A tryptophan set among glutamates marks this site on a family 2 glycosyl transferase from Treponema. A neighbouring helix and a proline-containing loop complete the surface offered to an 88-residue minibinder. All structures and binding outcomes here are computed predictions, and none has been measured.

Target sequence: MFNLFKKKSIKISVCVPVCGTQKFLSACLESICAQSFCGFEVIVVDDEGIERLKEKKLNTGQILKEFCKKHKSSNFCIRFIQHEKNKGLVEARRSAVYAAAGKYIMFVDSDDFLLPDALSTLYDIAEKKGADIVHGMAKVKTRRELKNLSEKDKKFSENRILEITKKITNVFVGADGGSEGFLCKDEILNGFLVQRNHCGFLWAKLFERELCLNAFEKIPPVYCVFAEDFLIYFFLAFYAKKYAGIKNEVYSYCVDTGISSEKKIYSLEQWKKVCSAASASTVLLDFVQEKDIENKTLTESEIEELRKTCRYYAKNNLEQLKKTVIPELQTQAYEELCEWWGKEMIKSVEK

Starting binder: MRSFLIDTRAGQQLVEHQRRKARRGGDLERFIRAIRFLMGIDDLEDEEFREFVEEIKREWLEARGKLTDELVERIMRRLKERFRKASE

Co-folded model of the target and the binder:
Amino acid sequence: MFNLFKKKSIKISVCVPVCGTQKFLSACLESICAQSFCGFEVIVVDDEGIERLKEKKLNTGQILKEFCKKHKSSNFCIRFIQHEKNKGLVEARRSAVYAAAGKYIMFVDSDDFLLPDALSTLYDIAEKKGADIVHGMAKVKTRRELKNLSEKDKKFSENRILEITKKITNVFVGADGGSEGFLCKDEILNGFLVQRNHCGFLWAKLFERELCLNAFEKIPPVYCVFAEDFLIYFFLAFYAKKYAGIKNEVYSYCVDTGISSEKKIYSLEQWKKVCSAASASTVLLDFVQEKDIENKTLTESEIEELRKTCRYYAKNNLEQLKKTVIPELQTQAYEELCEWWGKEMIKSVEK
Amino acid sequence: MRSFLIDTRAGQQLVEHQRRKARRGGDLERFIRAIRFLMGIDDLEDEEFREFVEEIKREWLEARGKLTDELVERIMRRLKERFRKASE
Repeated sequence: MFNLFKKKSIKISVCVPVCGTQKFLSACLESICAQSFCGFEVIVVDDEGIERLKEKKLNTGQILKEFCKKHKSSNFCIRFIQHEKNKGLVEARRSAVYAAAGKYIMFVDSDDFLLPDALSTLYDIAEKKGADIVHGMAKVKTRRELKNLSEKDKKFSENRILEITKKITNVFVGADGGSEGFLCKDEILNGFLVQRNHCGFLWAKLFERELCLNAFEKIPPVYCVFAEDFLIYFFLAFYAKKYAGIKNEVYSYCVDTGISSEKKIYSLEQWKKVCSAASASTVLLDFVQEKDIENKTLTESEIEELRKTCRYYAKNNLEQLKKTVIPELQTQAYEELCEWWGKEMIKSVEK
Repeated sequence: MRSFLIDTRAGQQLVEHQRRKARRGGDLERFIRAIRFLMGIDDLEDEEFREFVEEIKREWLEARGKLTDELVERIMRRLKERFRKASE
């Protein structure tokens, strides 16, 4: 009897959503290919939509074929999912999670990088500590050198880098300068919403696949391109049993910081993407309308902080309307904003 | 001032999803709770709400467990009527 043919179980599924970032995809995949960890797969989800790829003369499948030719001896496989239409980041990540065969999920945005040893570092902690969330440090990488900018643009970029760094290095590593931290059960969601002791970005984290499946089962299929990390991480934190935070740097978050003025919005199509943050607010406020959910009771402070964050996103959308949408579209953009959020919500944050 | 999320794009995505998901009595109650939330109806007593859900459940079973357009419209209309009565 020959019993030595065991199916190799995949340890990590690296999930890479792509929309508007196809030109960065190869460099992202290089950082994943360079991982020495064995037993992972890569799942690339193109959420641009077939018609928009044709209009832009882009072919994500061809980019992947060329990458695979260059790396013939790689010890991982790349799976490709093409969305017929743009569905937003929630649905792009859902498609990757539902296709995943790994014990764990790692989300990597296609314009970012994994740092060396990221997968082995996160995996080892997850296995040794029995954690269903492992949160490592991210670092900022700029696409432009600051010294080539005007003094005004340099000052603006340095301030943005500082603000971003504070947010992305928010990892719970214990009290008083600890090197690793642990949160259990109800401490995880409370830590995210109330204590604000760790950030909710999906990158720089390793998640157990079953946790992701539980979370995505509760999230309706919605169009959501802003605040989607907040939406998804709420459910991950709600269902998680053990969070482990570590100081190891695992992820490089890439930013373009060379411009002192904000990019303008010239179309209602682009404006709709901003307004889609309303999807996150509506889904979450509906979910928490009952305090006793699946044998969990949310605290009053957790509900209050959730409401504050939802109002923050509505206010953020209104500020973007005022600052970034061209004058010719202001009336139509305000109507679109109210169609997403409701007039009462928008009026309440105008004061 | 009341918020009518039922008419928003975000609200309509939720309604469509919950309607398609409803296959059991518990799913039906979840759908009705979503509608109640989206219509801004938060002053119904728990007993009144349970009675309403049971009324709709009987109609839902008569429709072979389907949330037809007619049943959904009836749910919304009856919830509006209770809200209007409570506000007067």

Residues numbered up to 88 below belong to the binder, and those above 200 to the target.

The first design carries p.Arg9Gln+p.Leu38Ala. In the binder's first helix, Arg9 forms salt bridges with the target's Glu336 and Glu339 and lies against Trp340, while Leu38, in the second helix, grazes Thr282. The predicted consequence is greatly weakened binding. Gln9 keeps the Trp340 contact and a backbone hydrogen bond to Glu339, but the salt bridges vanish and Thr8 leaves Trp340. Lost charge pairing is a likely cause, though the smaller Ala38 may contribute.

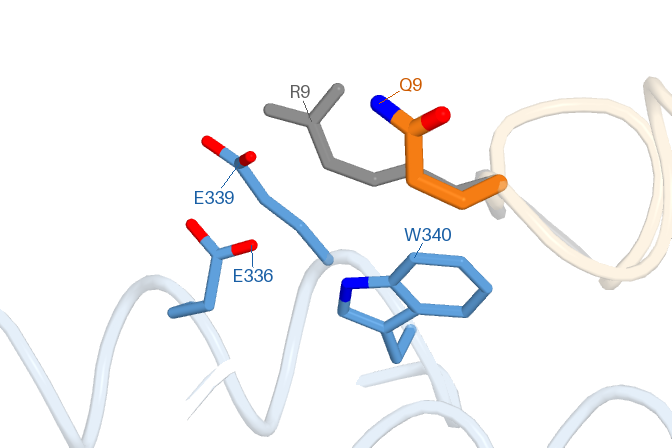
Binder mutation p.Arg9Gln beside Glu336, Glu339 and Trp340, with the old side chain gray, the new one orange and target residues blue. Here and below, any dashes link polar atoms that lie close in one sampled model; the text goes by what most predictions agree on, which may be fewer bonds.

In p.Thr8Val+p.Gln13Phe, the residues replaced are Thr8, a loop residue resting on Trp340, and first-helix Gln13, which touches Val222 and hydrogen-bonds to Ser279 and the Tyr223 backbone. Modelled affinity declines steeply from the running best. No reliable placement of the binder emerges; a bulky ring unable to make those hydrogen bonds may fit poorly at position 13.

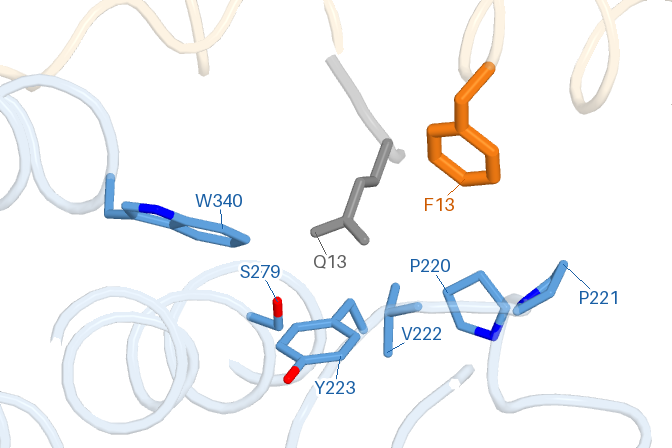
p.Gln13Phe, overlaid on the earlier pose, near Val222, Tyr223 and Ser279.

The pair p.Leu14Val+p.Arg33Lys alters Leu14, which lies against Asp286, and second-helix Arg33, which pairs with Glu290 and makes a backbone hydrogen bond to Gln289. This variant is predicted to bind much like the running best. Val14 touches Val283 instead, and Lys33 reproduces the arginine's interactions, suggesting that either positive side chain serves. Neither mutation is kept.

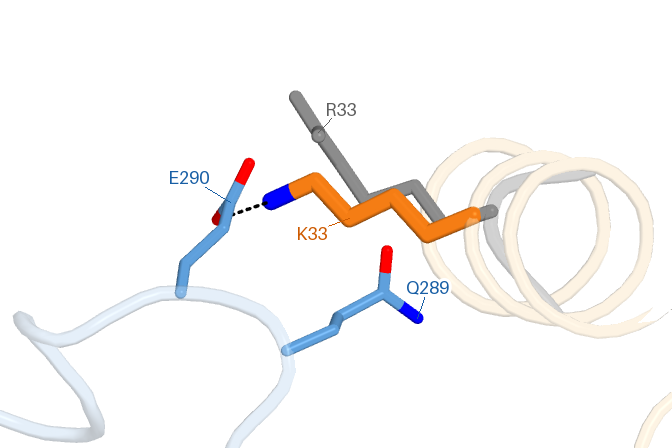
p.Arg33Lys with Gln289 and Glu290.

With p.Arg30Gln+p.Leu38Gln, the second helix exchanges Arg30, salt-bridged to Asp286, and Leu38, at the edge of Thr282. The computed result is much weaker binding. The binder's position becomes uncertain, and either the missing charge or a polar residue disturbing helix packing could be responsible.

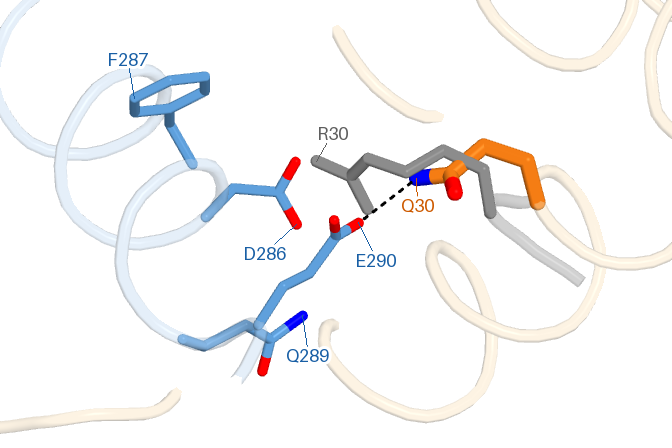
p.Arg30Gln with Asp286, Phe287, Gln289 and Glu290.

Next, p.Ser3Phe+p.His17Tyr changes Ser3, touching Glu344 from the N-terminal loop, and first-helix His17, lying on Pro220 and Pro221. Predicted affinity improves, and this design becomes the running best. Phe3 spreads across Glu344, Met345 and Ser348, while Tyr17 keeps the proline contacts and hydrogen-bonds to the Glu217 backbone. Larger aromatic groups plausibly bury more surface, although their contributions cannot be separated.

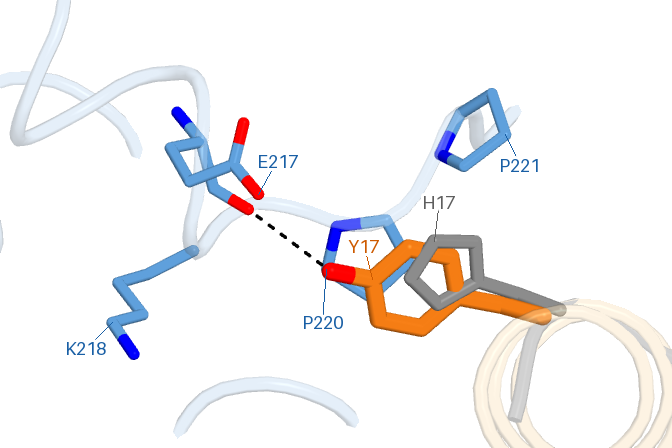
p.His17Tyr with Glu217, Pro220 and Pro221.

On this background, p.Arg9Ile+p.Ala10Asp replaces the glutamate-paired Arg9 and its neighbour Ala10, which nestles against Ala278 and Thr282. The variant is expected to be a far weaker binder than the running best. It finds no dependable pose. The pair removes a positive charge and adds a negative one near an acidic patch, which probably repels it.

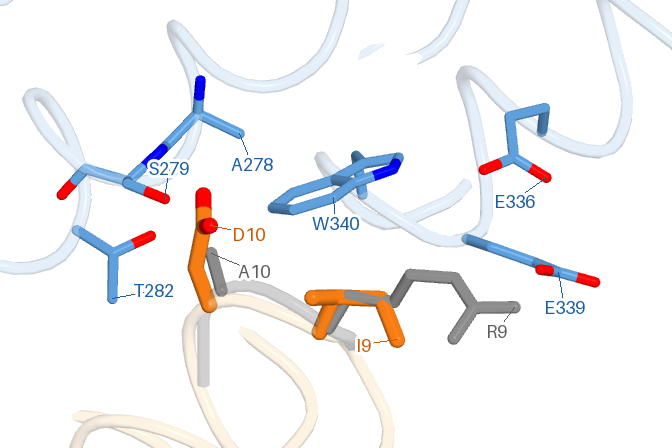
p.Arg9Ile+p.Ala10Asp, overlaid on the earlier pose, near Ala278, Thr282, Glu336, Glu339 and Trp340.

The design p.Arg9Gly+p.Phe37Tyr changes the same arginine along with second-helix Phe37, which sits against Leu285 and Asp286. The consequence is a large loss of predicted binding. Gly9 only brushes Glu339 and Phe3 loses its contacts, whereas Tyr37 retains the phenylalanine's partners. This points to the missing arginine, perhaps compounded by glycine loosening the helix.

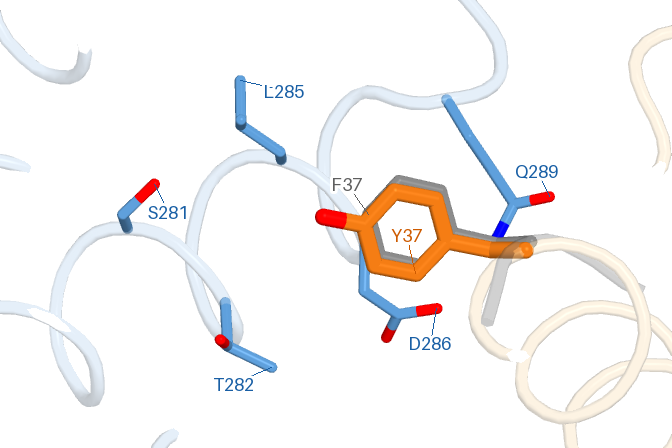
p.Phe37Tyr with Leu285, Asp286 and Gln289.

In p.Phe3Tyr+p.Phe37Met, the ring over Glu344, Met345 and Ser348 changes together with the ring on Leu285 and Asp286. Computed affinity falls far below that of the running best. Tyr3 holds only Met345, Met37 shifts to Gln289 and Glu290, and the Arg30 salt bridge and Tyr17 hydrogen bond disappear. The interface seems to rearrange, possibly because flexible methionine cannot seat the second helix as a ring does.

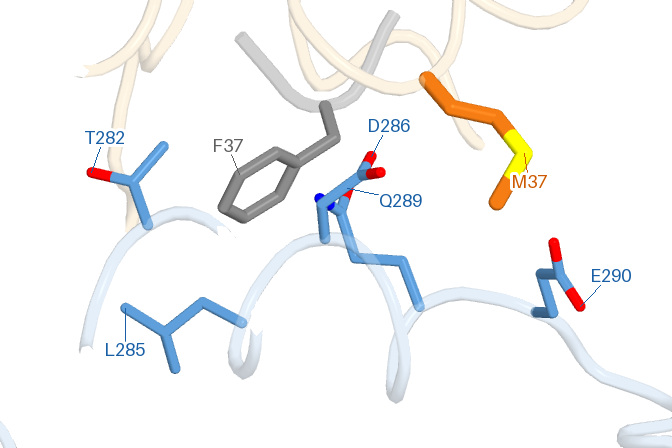
p.Phe37Met with Leu285, Asp286, Gln289 and Glu290.

Within the first helix, p.Ala10Pro+p.Gln18Tyr replaces Ala10, against Ala278 and Thr282, and Gln18, just within reach of Asp286. This variant is a stronger predicted binder and becomes the running best. Pro10 adds Ser279 and Trp340 to the alanine's contacts, while Tyr18 only skims Pro220 and Asp286. Leu14 and Phe37 pack more widely, though Gln13 loses its bond to Ser279. Proline is often tolerated in a helix's first turn and may fill this hollow better, but its effect is not isolated.

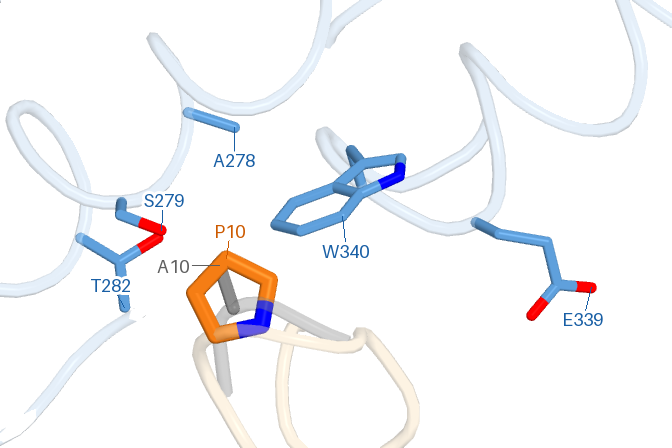
p.Ala10Pro with Ala278, Ser279, Thr282 and Trp340.

The mutations p.Asp42Glu+p.Arg84Lys affect loop residues with no persistent target contact. Predicted binding is essentially preserved, and the running best stands. Both replacements keep their charge and stay off the interface, which probably explains the result.

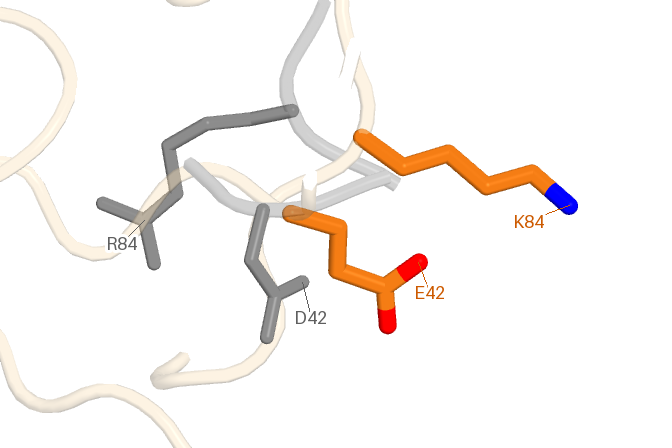
p.Asp42Glu+p.Arg84Lys, with no target residue near enough to draw.

Other loop residues clear of the target change in p.Glu45Ser+p.Arg64Gly. Modelled affinity shows no real departure from the running best, which is retained. Neither new residue engages the target, so these charges appear dispensable, at least together.

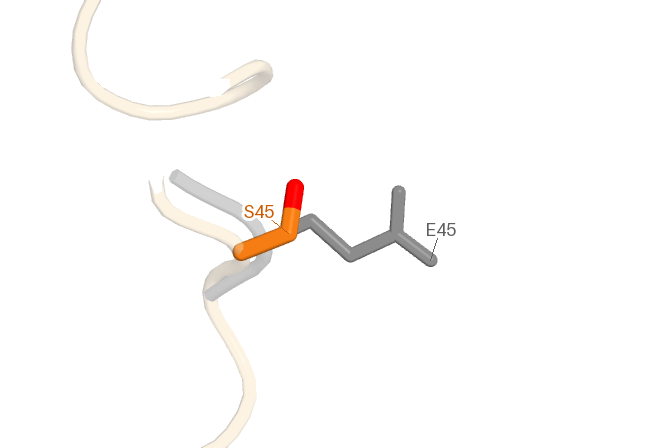
p.Glu45Ser, with no target residue close by.

The pair p.Pro10Ala+p.Phe37Ile exchanges the proline beside Trp340 and the ring now spanning Leu285, Asp286 and Gln289. The variant is modelled as a weaker binder than the running best. Ala10 gives up Ser279 and Trp340, Ile37 reaches only Gln289, and Arg33 and Arg36 lose their hydrogen bonds to that glutamine. Reduced packing likely outweighs the restored bond between Gln13 and Ser279.

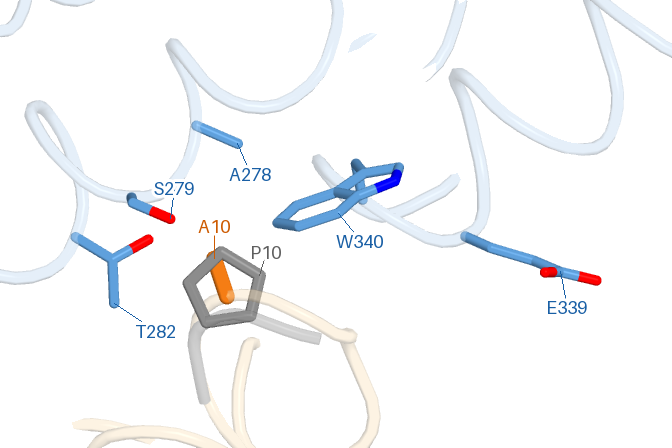
p.Pro10Ala with Ala278, Ser279, Thr282 and Trp340.

In the second helix, p.Gly25Pro+p.Ile35Leu alters residues that make no lasting contact with the target. The computed effect is binding about as before, and neither mutation is carried forward. The new residues also stay clear, and the fold apparently accommodates them.

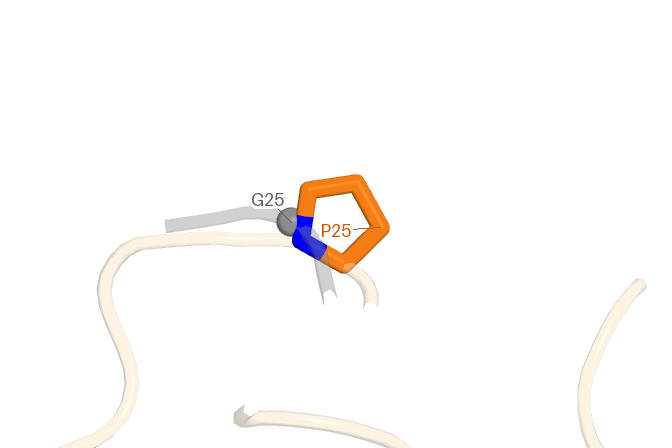
p.Gly25Pro, with no target residue within drawing range.

In the same helix, p.Arg30Ile+p.Ala34Gly replaces the arginine paired with Asp286 and an alanine grazing Asp286 and Gln289. Predicted affinity declines from the running best. Ile30 has no stable partner, while Gly34 remains marginal. The lost salt bridge is a plausible cause, though glycine may also destabilise the helix.

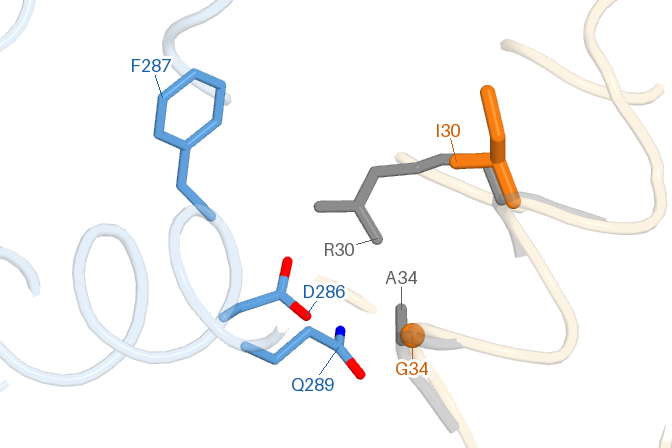
p.Arg30Ile+p.Ala34Gly with Asp286, Phe287 and Gln289.

The first-helix pair p.Gly11Asp+p.Tyr17Arg changes Gly11, lightly touching Thr282, and Tyr17, which in the running best rests on Pro220 and Pro221 without its earlier hydrogen bond. This variant is predicted to be a much weaker binder. No trustworthy arrangement is available to explain why, but arginine may cover the prolines poorly, or aspartate may crowd Thr282.

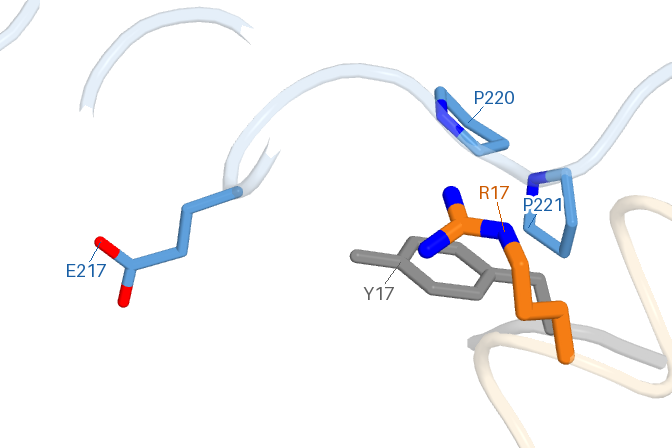
p.Tyr17Arg, overlaid on the earlier pose, near Glu217, Pro220 and Pro221.

With p.Tyr17Phe+p.Arg30Thr, the ring on the prolines and the arginine on Asp286 change together. The expected consequence is weakened binding. Phe17 still covers Pro220 and Pro221, but Thr30 does not engage the target, again implicating the salt bridge.

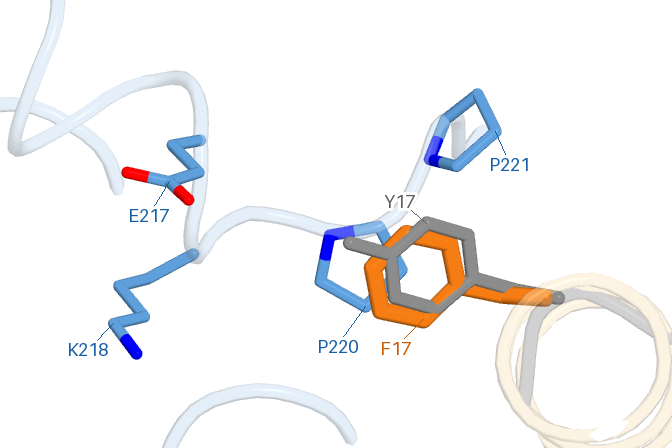
p.Tyr17Phe with Glu217, Pro220 and Pro221.

In the N-terminal loop, p.Phe3Tyr+p.Leu5Met replaces Phe3, on Glu344, Met345 and Ser348, and Leu5, which brushes Thr282 and Trp341. Computed affinity stays level with the running best, which is retained. Tyr3 keeps the packing and adds a hydrogen bond to Ser348, while Met5 remains peripheral. This tolerance suggests that Met37 drove the loss in p.Phe3Tyr+p.Phe37Met, although the backgrounds differ.

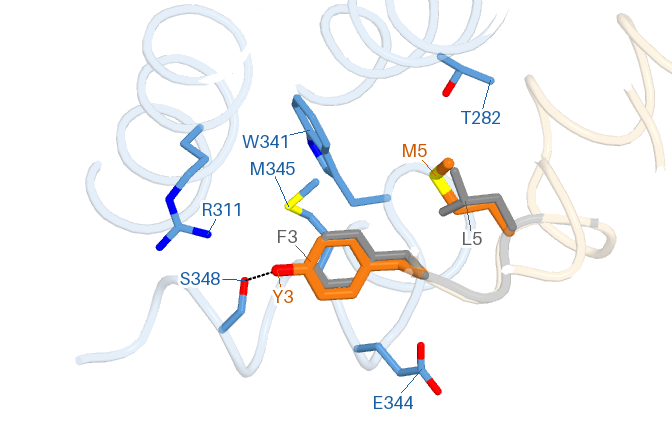
p.Phe3Tyr+p.Leu5Met with Thr282, Trp341, Glu344, Met345 and Ser348.

The best design overall therefore carries p.Ser3Phe+p.Ala10Pro+p.His17Tyr+p.Gln18Tyr. It is predicted to bind far better than the starting binder, through a confidently modelled interface.

Final sequence: MRFFLIDTRPGQQLVEYYRRKARRGGDLERFIRAIRFLMGIDDLEDEEFREFVEEIKREWLEARGKLTDELVERIMRRLKERFRKASE

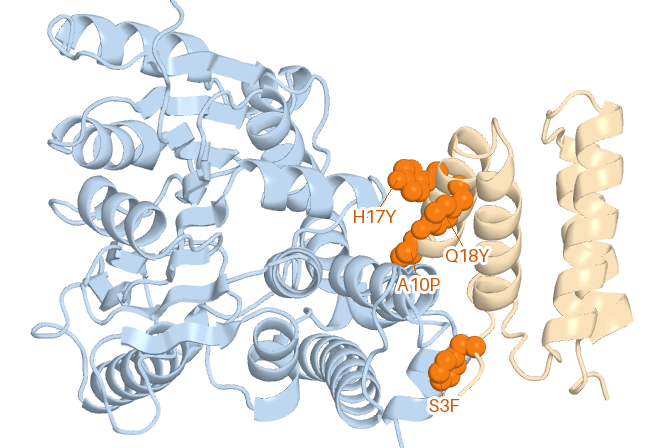
The final complex, with the target pale blue, the binder pale orange and side chains that differ from the start as orange spheres.

Against this target, the predictions favour positive side chains facing the acidic residues: binder Arg9 at Glu336, Arg30 at Asp286, and Arg36 with arginine or lysine at position 33 beside Glu290. They also favour rings for packing, with phenylalanine or tyrosine at position 3 over Met345, proline at 10 against Trp340, tyrosine at 17 on Pro220 and Pro221, and phenylalanine at 37 on Leu285 and Asp286. Between these, Gln13 supplies a hydrogen bond to the Tyr223 backbone and position 14 an aliphatic contact.

Because every mutation is tested with a partner, these preferences remain inferences. The predictions argue against removing Arg9 or Arg30, placing acids at positions 10 or 11, putting a bulky ring at 13, or giving up the aromatic residue at 17 or 37. The mutations tried away from the interface bring no predicted gain.